Q: The chemical problem at this site is its mixture. Greasy and aromatic side chains sit beside acidic, basic and amide ones, so a binder has to bury the first kind without stranding the second. The target is osmotically inducible protein OsmC from Flavobacteriales, and the binder is a nanobody. Numbering runs sequentially along each chain.
Target sequence: MGKAGFGQKIKKNIFIAMQVKLTHKKEFHSSISNGRGHSISIDNNTDVNSKGPSPMELVLMGVAGCSSIGIVRILKQQKTYFNNLEIIVDGKTKNSHPKIFTEIHAKVYVSGDVDSKKFYRAVDLTFKKYCSVSLTFSESTKIFYYVFVNNKQIFN
Starting nanobody: QVQLVESGGGLVQPGGSLRLSCAASGSIIRFSDMGWYRQAPGKQRELVAHILYNDSTNYADSVKGRFTISRDNAKNTVYLQMNSLKPEDTAVYYCNEVELAPYDRDGKPVPSYTSWGQGTQVTVSS

A model of the two together, with the target as the first chain:
């Protein structure tokens, strides 16, 4: 691999779209805030007295949250009503350090009188185009999804 | 890696009861869709019961009303309570995640496979 050549510059006036602040509390427990009135706790995932999710769990929470927003937005555009939407996100890591995610699996469950083809399209479009969190990881992590309507898996 | 260990089988008389356990180690199964399967000699493995992430359950017709699947999140364990046992329930019982077919990010179906443990033998005879 070559080195960066001459002429590399750091762009002034970098636009910061998002910002969070971590405040350490005790041991591995910290609070993280977005400065808009929201905060979460994080902690080590090996302590039964843990005060919050681990950093790796936050990645999965980000995938679940981002995909739900994408799906709900598309369902609203379709005028598709649903009773409940739940998303289970599993992360598989490599066995050696650093134990990064190699695969993320999103199982998407909707209940109600929901057209299966419309719902499948909403999920597919979300993961293909609109879930920015999962797309941010897509070069290093394989992303898979599963679609369920009323507890039955749906296929395209 | 994740291991699912089945236990609780044994020899029992018709009409008896057994409780099978599926203990997971190396992975959390709290929100997994889990199933109990069985395979009698010379027969194909069949799904007996499953419990979904939201605790919704489903049963094969042959066991409905007699078997109950449940989950204990504190123990990372899934159970199969088998009541009113019959000789035709004789089989090796296996626990596994319900087999699912994923799509990749481009919307293409991806082949998947799963591995099975040793299971636990249930024998119902007088």
What holds the starting design in place?

A: Its second and third binding loops (CDR2 and CDR3) do most of the work, with help from the first (CDR1). In CDR2, Tyr53 meets the target's Glu86, Ile88 and Tyr109. In CDR3, residues from Leu100 to Val110 cover a largely greasy, aromatic stretch of the target. All of this, structures and binding effects alike, comes from computation; nothing here has been measured.

Q: Take proline in place of Tyr53, with asparagine in place of Asp106. The binder's Tyr53 hydrogen-bonds to the target's Glu86 and lies against Glu86, Ile88 and Tyr109; Asp106 only grazes the target's Asp124 and Lys128. How does this variant fare?

A: It ranks far worse, so the starting design remains the current lead. The model cannot place the variant reliably, and its new contacts can't be read. Proline probably fails to replace tyrosine because it has neither an aromatic ring nor a hydroxyl.

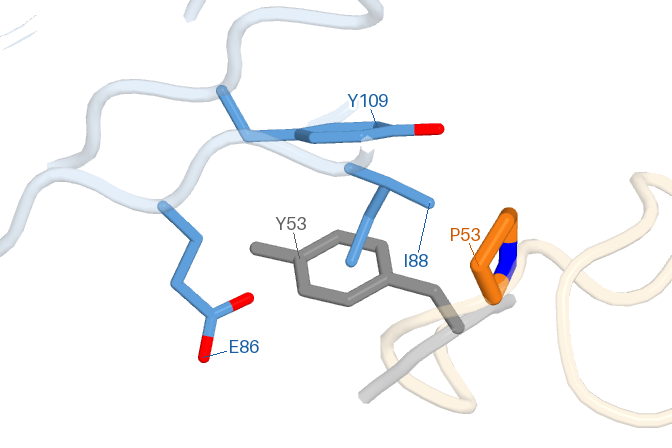
Proline in place of the binder's Tyr53 (old side chain gray, new one orange), near the target's Glu86, Ile88 and Tyr109 (blue). Only one of the repeated predictions is pictured each time, with dashes for its possible hydrogen bonds; the text follows the consensus of the predictions, so the two can differ.

Q: In CDR1, the next variant puts methionine in place of Phe31, which rests on the target's Ile88, and glutamine in place of Asp33, which hydrogen-bonds to the target's Tyr109. What is predicted?

A: The pair is predicted to be strongly deleterious, and the current lead stands. Again the pose is too uncertain to show what the new side chains touch. One plausible factor is the loss of the aromatic ring at position 31.

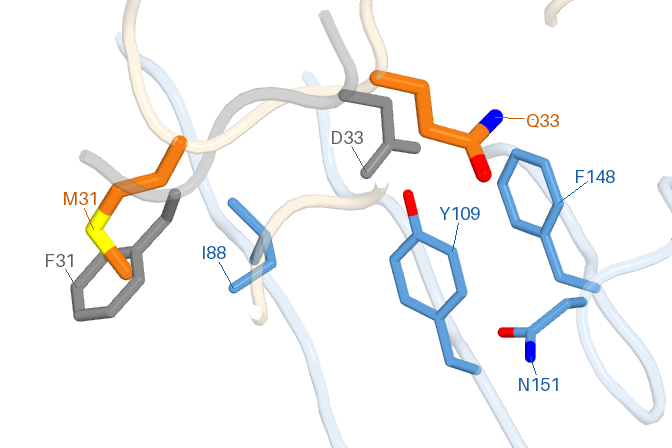
Methionine in place of Phe31 and glutamine in place of Asp33, near the target's Ile88, Tyr109, Phe148 and Asn151.

Q: Now four mutations together: tyrosine in place of Phe31, phenylalanine in place of Tyr53, tyrosine in place of Asp104 and lysine in place of Arg105. Phe31 and Tyr53 have the contacts already described. Asp104 sits against the target's Phe144, while Arg105 lies along Leu135 and Ser138 and pairs backbone to backbone with Ile143.

A: Predicted binding is reduced, and the lead does not change. Tyr31 keeps Ile88, Tyr104 adds the target's Lys142, and the binder's Ser56 now leans on Asn151. However, Phe53 loses the hydrogen bond to Glu86, and Lys105 loses Leu135. The missing hydrogen bond may contribute, since phenylalanine has no hydroxyl, but the variant doesn't separate the four.

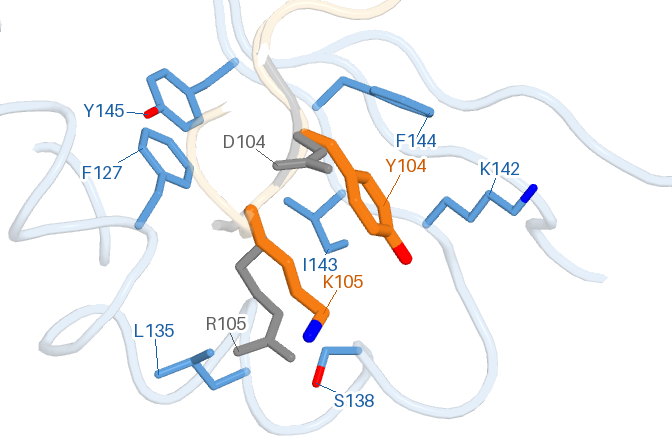
Lysine in place of Arg105 and tyrosine in place of Asp104, near the target's Leu135, Ser138, Lys142, Ile143 and Phe144.

Q: What about leucine in place of Phe31, which covers the target's Ile88, along with isoleucine in place of Leu52, which rests on the target's Asn151?

A: This variant ranks far worse and is set aside. Ile52 still rests on Asn151, but Leu31 has only a glancing contact with Ile88. Leucine's lack of an aromatic ring may explain that weaker contact.

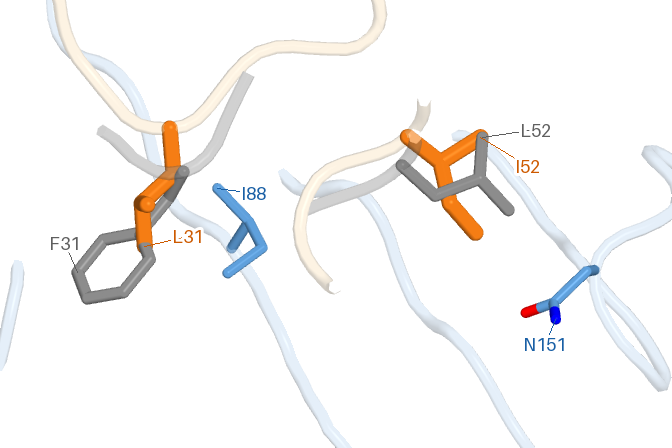
Isoleucine in place of Leu52 and leucine in place of Phe31, near the target's Ile88 and Asn151.

Q: Next comes isoleucine in place of Tyr103, with serine in place of Tyr113. Tyr103 lies against the target's Tyr120, Tyr145 and Phe155, pairs backbone to backbone with Tyr145, and hydrogen-bonds to the backbone of Asn156. Tyr113 has no steady contact with the target.

A: Predicted binding is improved, so both mutations enter the current lead. Ile103 keeps Tyr120, Tyr145 and the backbone pairing but gives up Phe155 and Asn156; the binder's Ala101 now touches Phe155 instead. Ser113 still has no steady contact. The contacts don't explain the gain, and neither mutation can claim it alone.

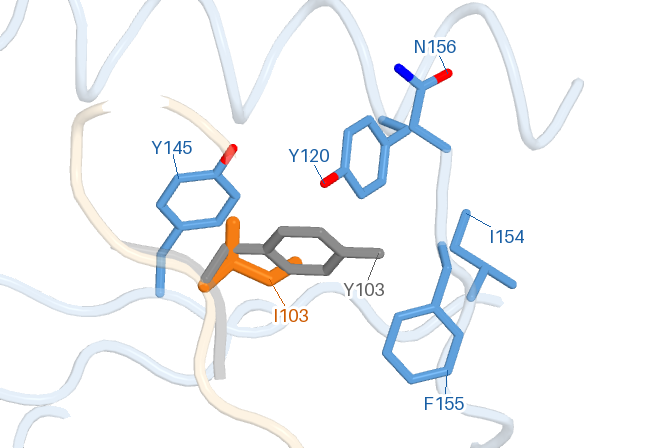
Isoleucine in place of Tyr103, near the target's Tyr120, Tyr145, Ile154, Phe155 and Asn156.

Q: On that lead, consider arginine in place of Phe31, isoleucine in place of Asp33, tyrosine in place of Pro102 and asparagine in place of Ile103. Phe31 touches the target's Ile88, Asp33 hydrogen-bonds to Tyr109, Pro102 rests on Phe144 and Tyr146, and Ile103 has the contacts just given.

A: The combination is predicted to be severely harmful, and the lead is kept. No dependable pose emerges. A charged arginine is likely a poor stand-in for phenylalanine beside greasy Ile88, though any of the four could be at fault.

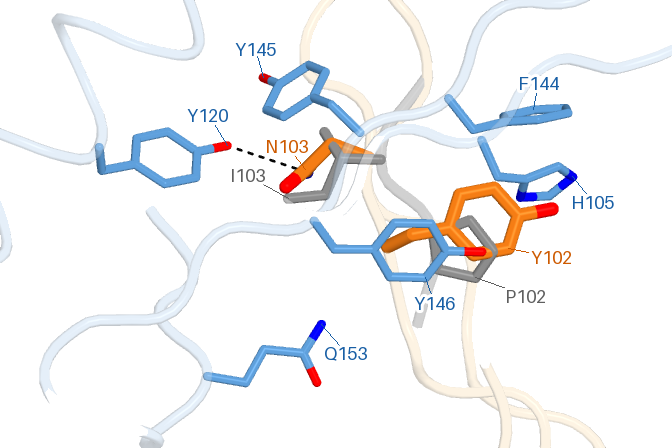
Tyrosine in place of Pro102 and asparagine in place of Ile103, near the target's Tyr120, Phe144, Tyr145 and Tyr146.

Q: Then glutamate in place of Asp106, which just skims the target's Lys128, and leucine in place of Pro109, which has no steady target contact.

A: The variant ranks better, and both mutations are carried forward. Glu106 still only skims Lys128, while Leu109 now reaches the target's Phe155, and the binder's Leu100 gains contact with Lys107. Greasy leucine meeting an aromatic side chain is a likely contributor, although the two mutations are not tested apart.

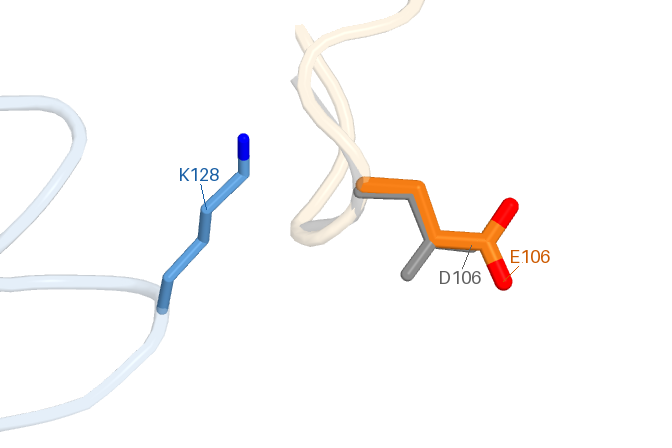
Glutamate in place of Asp106, near the target's Lys128.

Q: How about tyrosine in place of Leu52, which rests on the target's Asn151, and phenylalanine in place of Glu106, which lightly meets Lys128?

A: Predicted binding is reduced, so the current lead holds. Both new side chains keep their predecessors' contacts. The binder's Arg105 swaps side-chain contact with Ile143 for backbone pairing. Phenylalanine does remove a negative charge near the positive Lys128, which may matter.

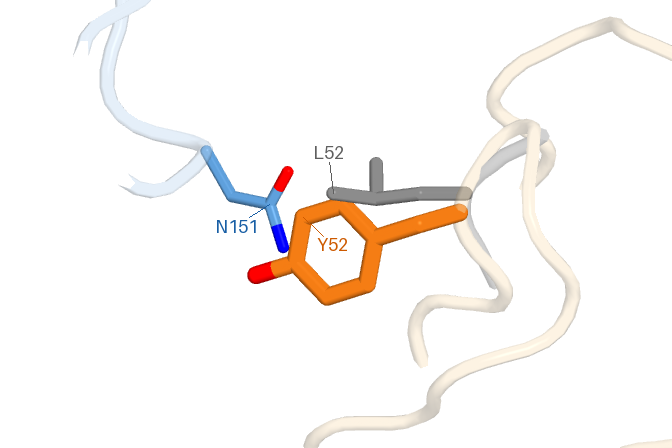
Tyrosine in place of Leu52, near the target's Asn151.

Q: Another four: serine in place of Tyr53, valine in place of Ile103, methionine in place of Arg105 and phenylalanine in place of Val110. Tyr53 holds the target's Glu86, Ile88 and Tyr109; Ile103 holds Tyr120 and Tyr145; Arg105 lies on Leu135, Ser138 and Ile143; Val110 touches Phe144.

A: This one is predicted to be highly deleterious, and it goes no further. Ser53 keeps Ile88 and hydrogen-bonds to Lys107, but loses Glu86 and Tyr109. Val103 loses Tyr120, Met105 adds Phe127 and Ser134 but loses Ser138, and Phe110 keeps Phe144. Elsewhere, Asp33 forms a salt bridge with Lys107, Leu52 reaches Tyr109, Asn54 hydrogen-bonds to Glu86, and Leu100 lets go of Lys107. Those gains don't rescue the ranking; small serine probably cannot cover what tyrosine's ring covers.

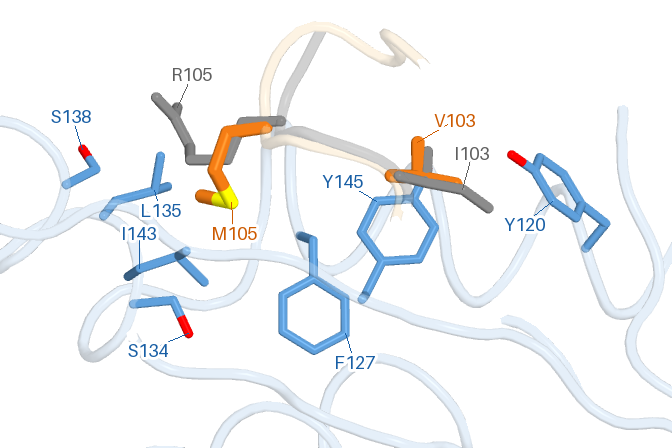
Methionine in place of Arg105 and valine in place of Ile103, near the target's Tyr120, Phe127, Leu135, Ile143 and Tyr145.

Q: Suppose glutamate takes the place of Asp33, the hydrogen-bond partner of the target's Tyr109, and tyrosine the place of Asp104, which sits against Phe144.

A: The variant ranks far worse, leaving the lead as it was. The model settles on no clear pose. Glutamate keeps the negative charge, so its extra length may be the trouble at position 33, but the change at 104 is equally suspect.

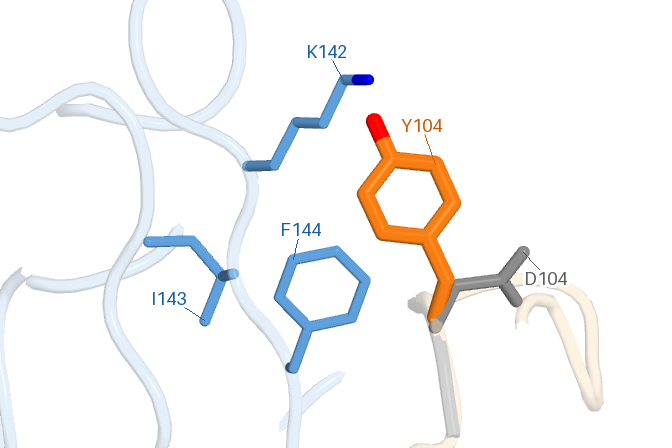
Tyrosine in place of Asp104, near the target's Lys142, Ile143 and Phe144.

Q: And tyrosine in place of Phe31, isoleucine in place of Leu52, tyrosine in place of Asp104 and leucine in place of Glu106? The old residues touch, in order, the target's Ile88, Asn151, Phe144 and, faintly, Lys128.

A: Predicted binding is sharply reduced, and nothing is carried forward. The placement is too unsure for contacts to be read. Leucine takes away the negative charge near Lys128, one possible factor among four mutations.

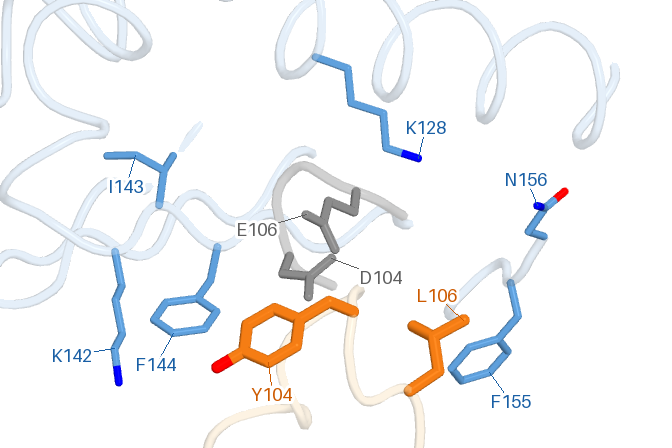
Tyrosine in place of Asp104 and leucine in place of Glu106, near the target's Lys128, Lys142, Ile143 and Phe144.

Q: Consider leucine in place of Phe31, which rests on the target's Ile88, with histidine in place of Asn54, which hydrogen-bonds to Asn151.

A: The pair is predicted to be harmful, though not drastically, and the lead survives. Leu31 still rests on Ile88, and His54 still hydrogen-bonds to Asn151. The listed contacts therefore don't explain the drop.

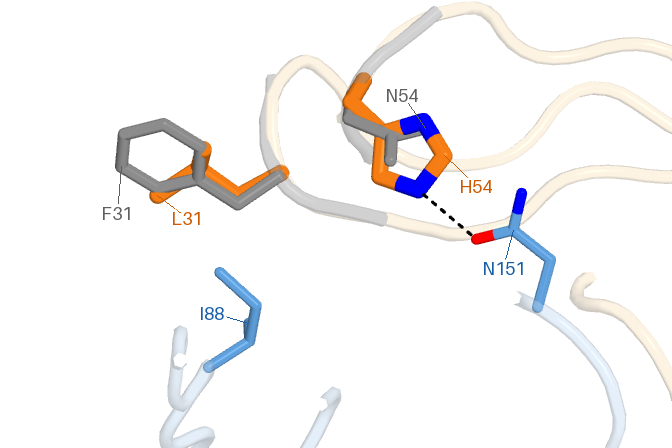
Leucine in place of Phe31 and histidine in place of Asn54, near the target's Ile88 and Asn151.

Q: The next variant has tyrosine in place of Phe31, threonine in place of Leu52, glycine in place of Pro102 and glutamate in place of Asp104. Those residues touch the target's Ile88, Asn151, Phe144 with Tyr146, and Phe144 respectively.

A: It ranks far worse, and the lead is unchanged. Tyr31 and Glu104 keep their contacts, but Thr52 hardly meets Asn151, and Gly102 makes only slight contact with Tyr145 and Tyr146. The binder's Glu97 also comes near Asp90, a like charge. Threonine's smaller side chain may account for the weakened contact at 52.

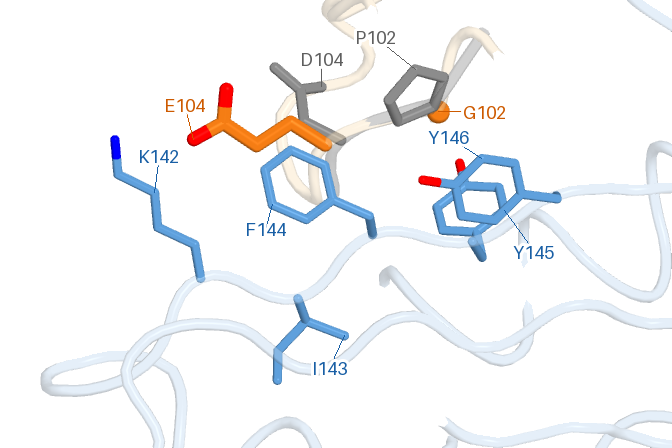
Glutamate in place of Asp104 and glycine in place of Pro102, near the target's Lys142, Phe144, Tyr145 and Tyr146.

Q: What of proline in place of Leu52, phenylalanine in place of Tyr53, valine in place of Glu106 and asparagine in place of Gly107? Leu52 rests on the target's Asn151, Tyr53 holds Glu86, Ile88 and Tyr109, Glu106 grazes Lys128, and Gly107 lightly meets Tyr120, Asp124, Lys128 and Tyr145.

A: The set is predicted to be strongly deleterious, so the lead stays put. There is no reliable pose to interpret. Phenylalanine's missing hydroxyl, which rules out a side-chain hydrogen bond to Glu86, may be part of the cause.

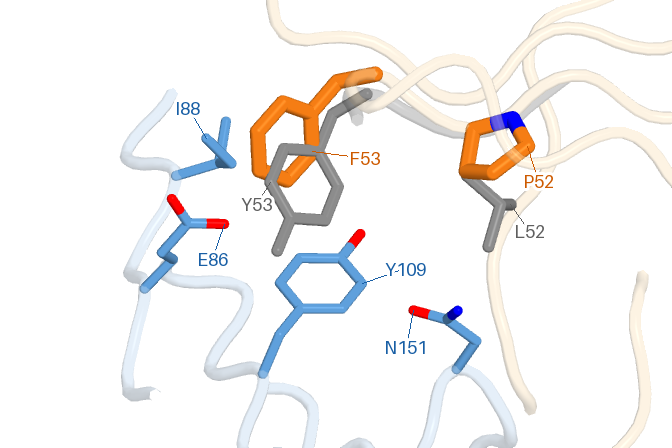
Phenylalanine in place of Tyr53 and proline in place of Leu52, laid onto the earlier design's pose, near the target's Glu86, Ile88, Tyr109 and Asn151.

Q: Now threonine in place of Ile28, glycine in place of Pro102, tyrosine in place of Ile103 and aspartate in place of Glu106. Ile28 has no steady target contact, Pro102 rests on the target's Phe144 and Tyr146, Ile103 on Tyr120 and Tyr145, and Glu106 skims Lys128.

A: Predicted binding is improved, and all four mutations join the current lead. Tyr103 regains Phe155 and the hydrogen bond to the backbone of Asn156, while keeping Tyr120, Tyr145 and the backbone pairing. Gly102 touches Phe144, Tyr145 and Tyr146 only lightly, Asp106 still skims Lys128, and Thr28 stays clear of the target. Tyrosine's larger aromatic surface is a reasonable explanation, but the credit remains shared.

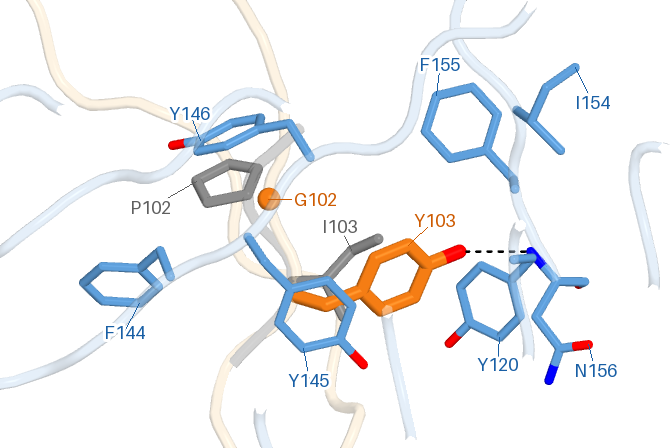
Tyrosine in place of Ile103 and glycine in place of Pro102, near the target's Tyr120, Phe144, Tyr145, Phe155 and Asn156.

Q: With that lead, try tryptophan in place of Tyr53, which holds the target's Glu86, Ile88 and Tyr109, and tyrosine in place of Asp104, which sits against Phe144.

A: This variant ranks far worse and is dropped. The model offers no firm pose. Tryptophan is aromatic but bulkier than tyrosine, so size may count against it, with Tyr104 as a possible accomplice.

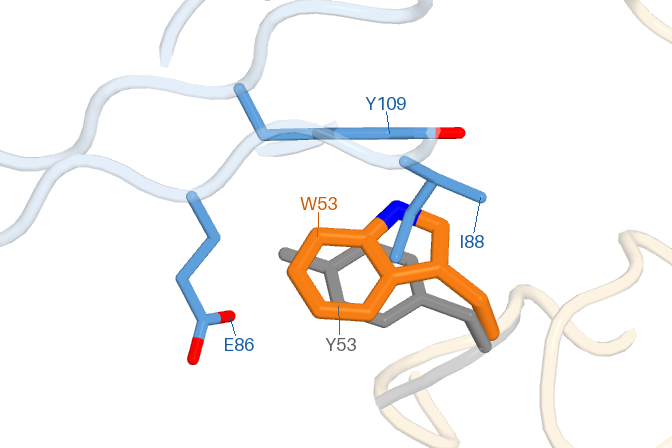
Tryptophan in place of Tyr53, laid onto the earlier design's pose, near the target's Glu86, Ile88 and Tyr109.

Q: How does serine do in place of Tyr103, with valine in place of Leu109? Tyr103 has its full set of contacts, from the target's Tyr120 and Tyr145 to Phe155 and Asn156, and Leu109 rests on Phe155.

A: Predicted binding is reduced, and the lead remains. Ser103 hydrogen-bonds to Tyr120 and keeps Tyr145 with its backbone pairing, but loses Phe155 and Asn156. Val109 still rests on Phe155. Serine is probably too small to replace tyrosine's aromatic surface.

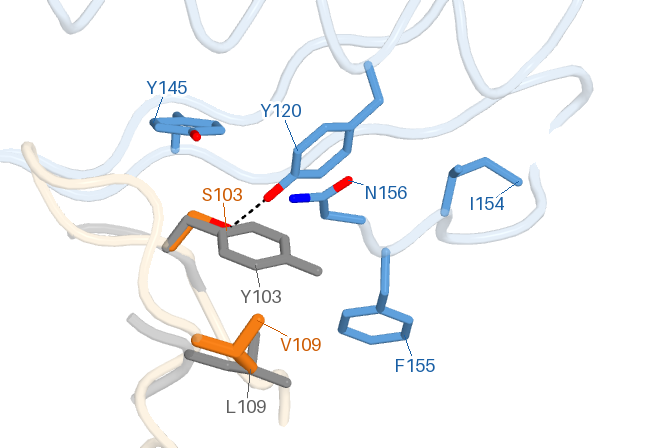
Serine in place of Tyr103 and valine in place of Leu109, near the target's Tyr120, Tyr145, Phe155 and Asn156.

Q: Finally, threonine in place of Leu52, which rests on the target's Asn151, and histidine in place of Arg105, which lies along Leu135, Ser138 and Ile143.

A: The variant ranks worse, so the lead is not replaced. Thr52 has no steady contact, and His105 touches only Lys128. The binder's Asn54 and Ser56 also lose their hydrogen bonds to Asn151. Histidine's shorter side chain may be unable to cover what arginine covers.

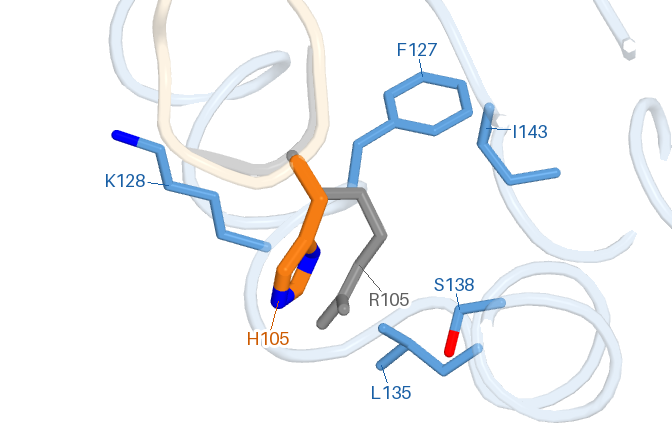
Histidine in place of Arg105, near the target's Phe127, Lys128, Leu135, Ser138 and Ile143.

Q: Which design is best overall, then?

A: It is the variant that brought in Thr28, Gly102, Tyr103 and Asp106. Tyr103 and Asp106 are the starting residues restored, so the net changes from the start are Thr28, Gly102, Leu109 and Ser113. It is predicted to rank far better than the starting design.
Final nanobody: QVQLVESGGGLVQPGGSLRLSCAASGSTIRFSDMGWYRQAPGKQRELVAHILYNDSTNYADSVKGRFTISRDNAKNTVYLQMNSLKPEDTAVYYCNEVELAGYDRDGKLVPSSTSWGQGTQVTVSS

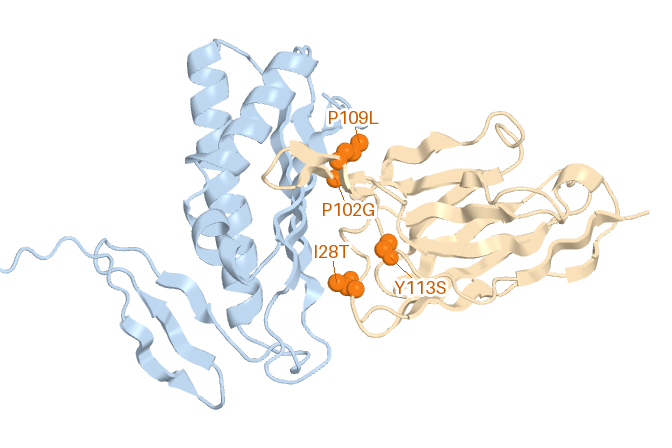
The whole final complex, with the target pale blue, the binder pale orange, and the side chains that differ from the start as orange spheres.

Q: What does this target want from a binder?

A: The predictions favor keeping Tyr53, whose ring and hydroxyl suit the mixed patch of Glu86, Ile88 and Tyr109; proline, phenylalanine, serine and tryptophan all appear only in variants that rank worse. Nearby, they favor phenylalanine at 31 against Ile88, aspartate at 33 for Tyr109, and leucine at 52 against Asn151. Every replacement tried at these three positions falls in a losing variant, though always alongside other mutations.

In CDR3, a broad greasy or aromatic side chain suits position 103. Both isoleucine and tyrosine appear in improved designs, while asparagine, valine and serine do not. Leucine at 109 adds contact with Phe155. Arginine at 105 is favored over lysine, methionine and histidine, and aspartate at 104 over tyrosine and glutamate. An acidic residue at 106 suits nearby Lys128, and the uncharged replacements all sit in losing variants. Glycine at 102 is less certain, since it appears in both a losing and a winning variant.

What to avoid, on these predictions, is trimming Tyr53 or Tyr103 down to serine, placing a charge at 31, or trusting a contact list alone: some variants keep or even gain contacts and still rank worse. Because the mutations were tested in groups, each of these preferences is a lead to test singly, not a settled rule.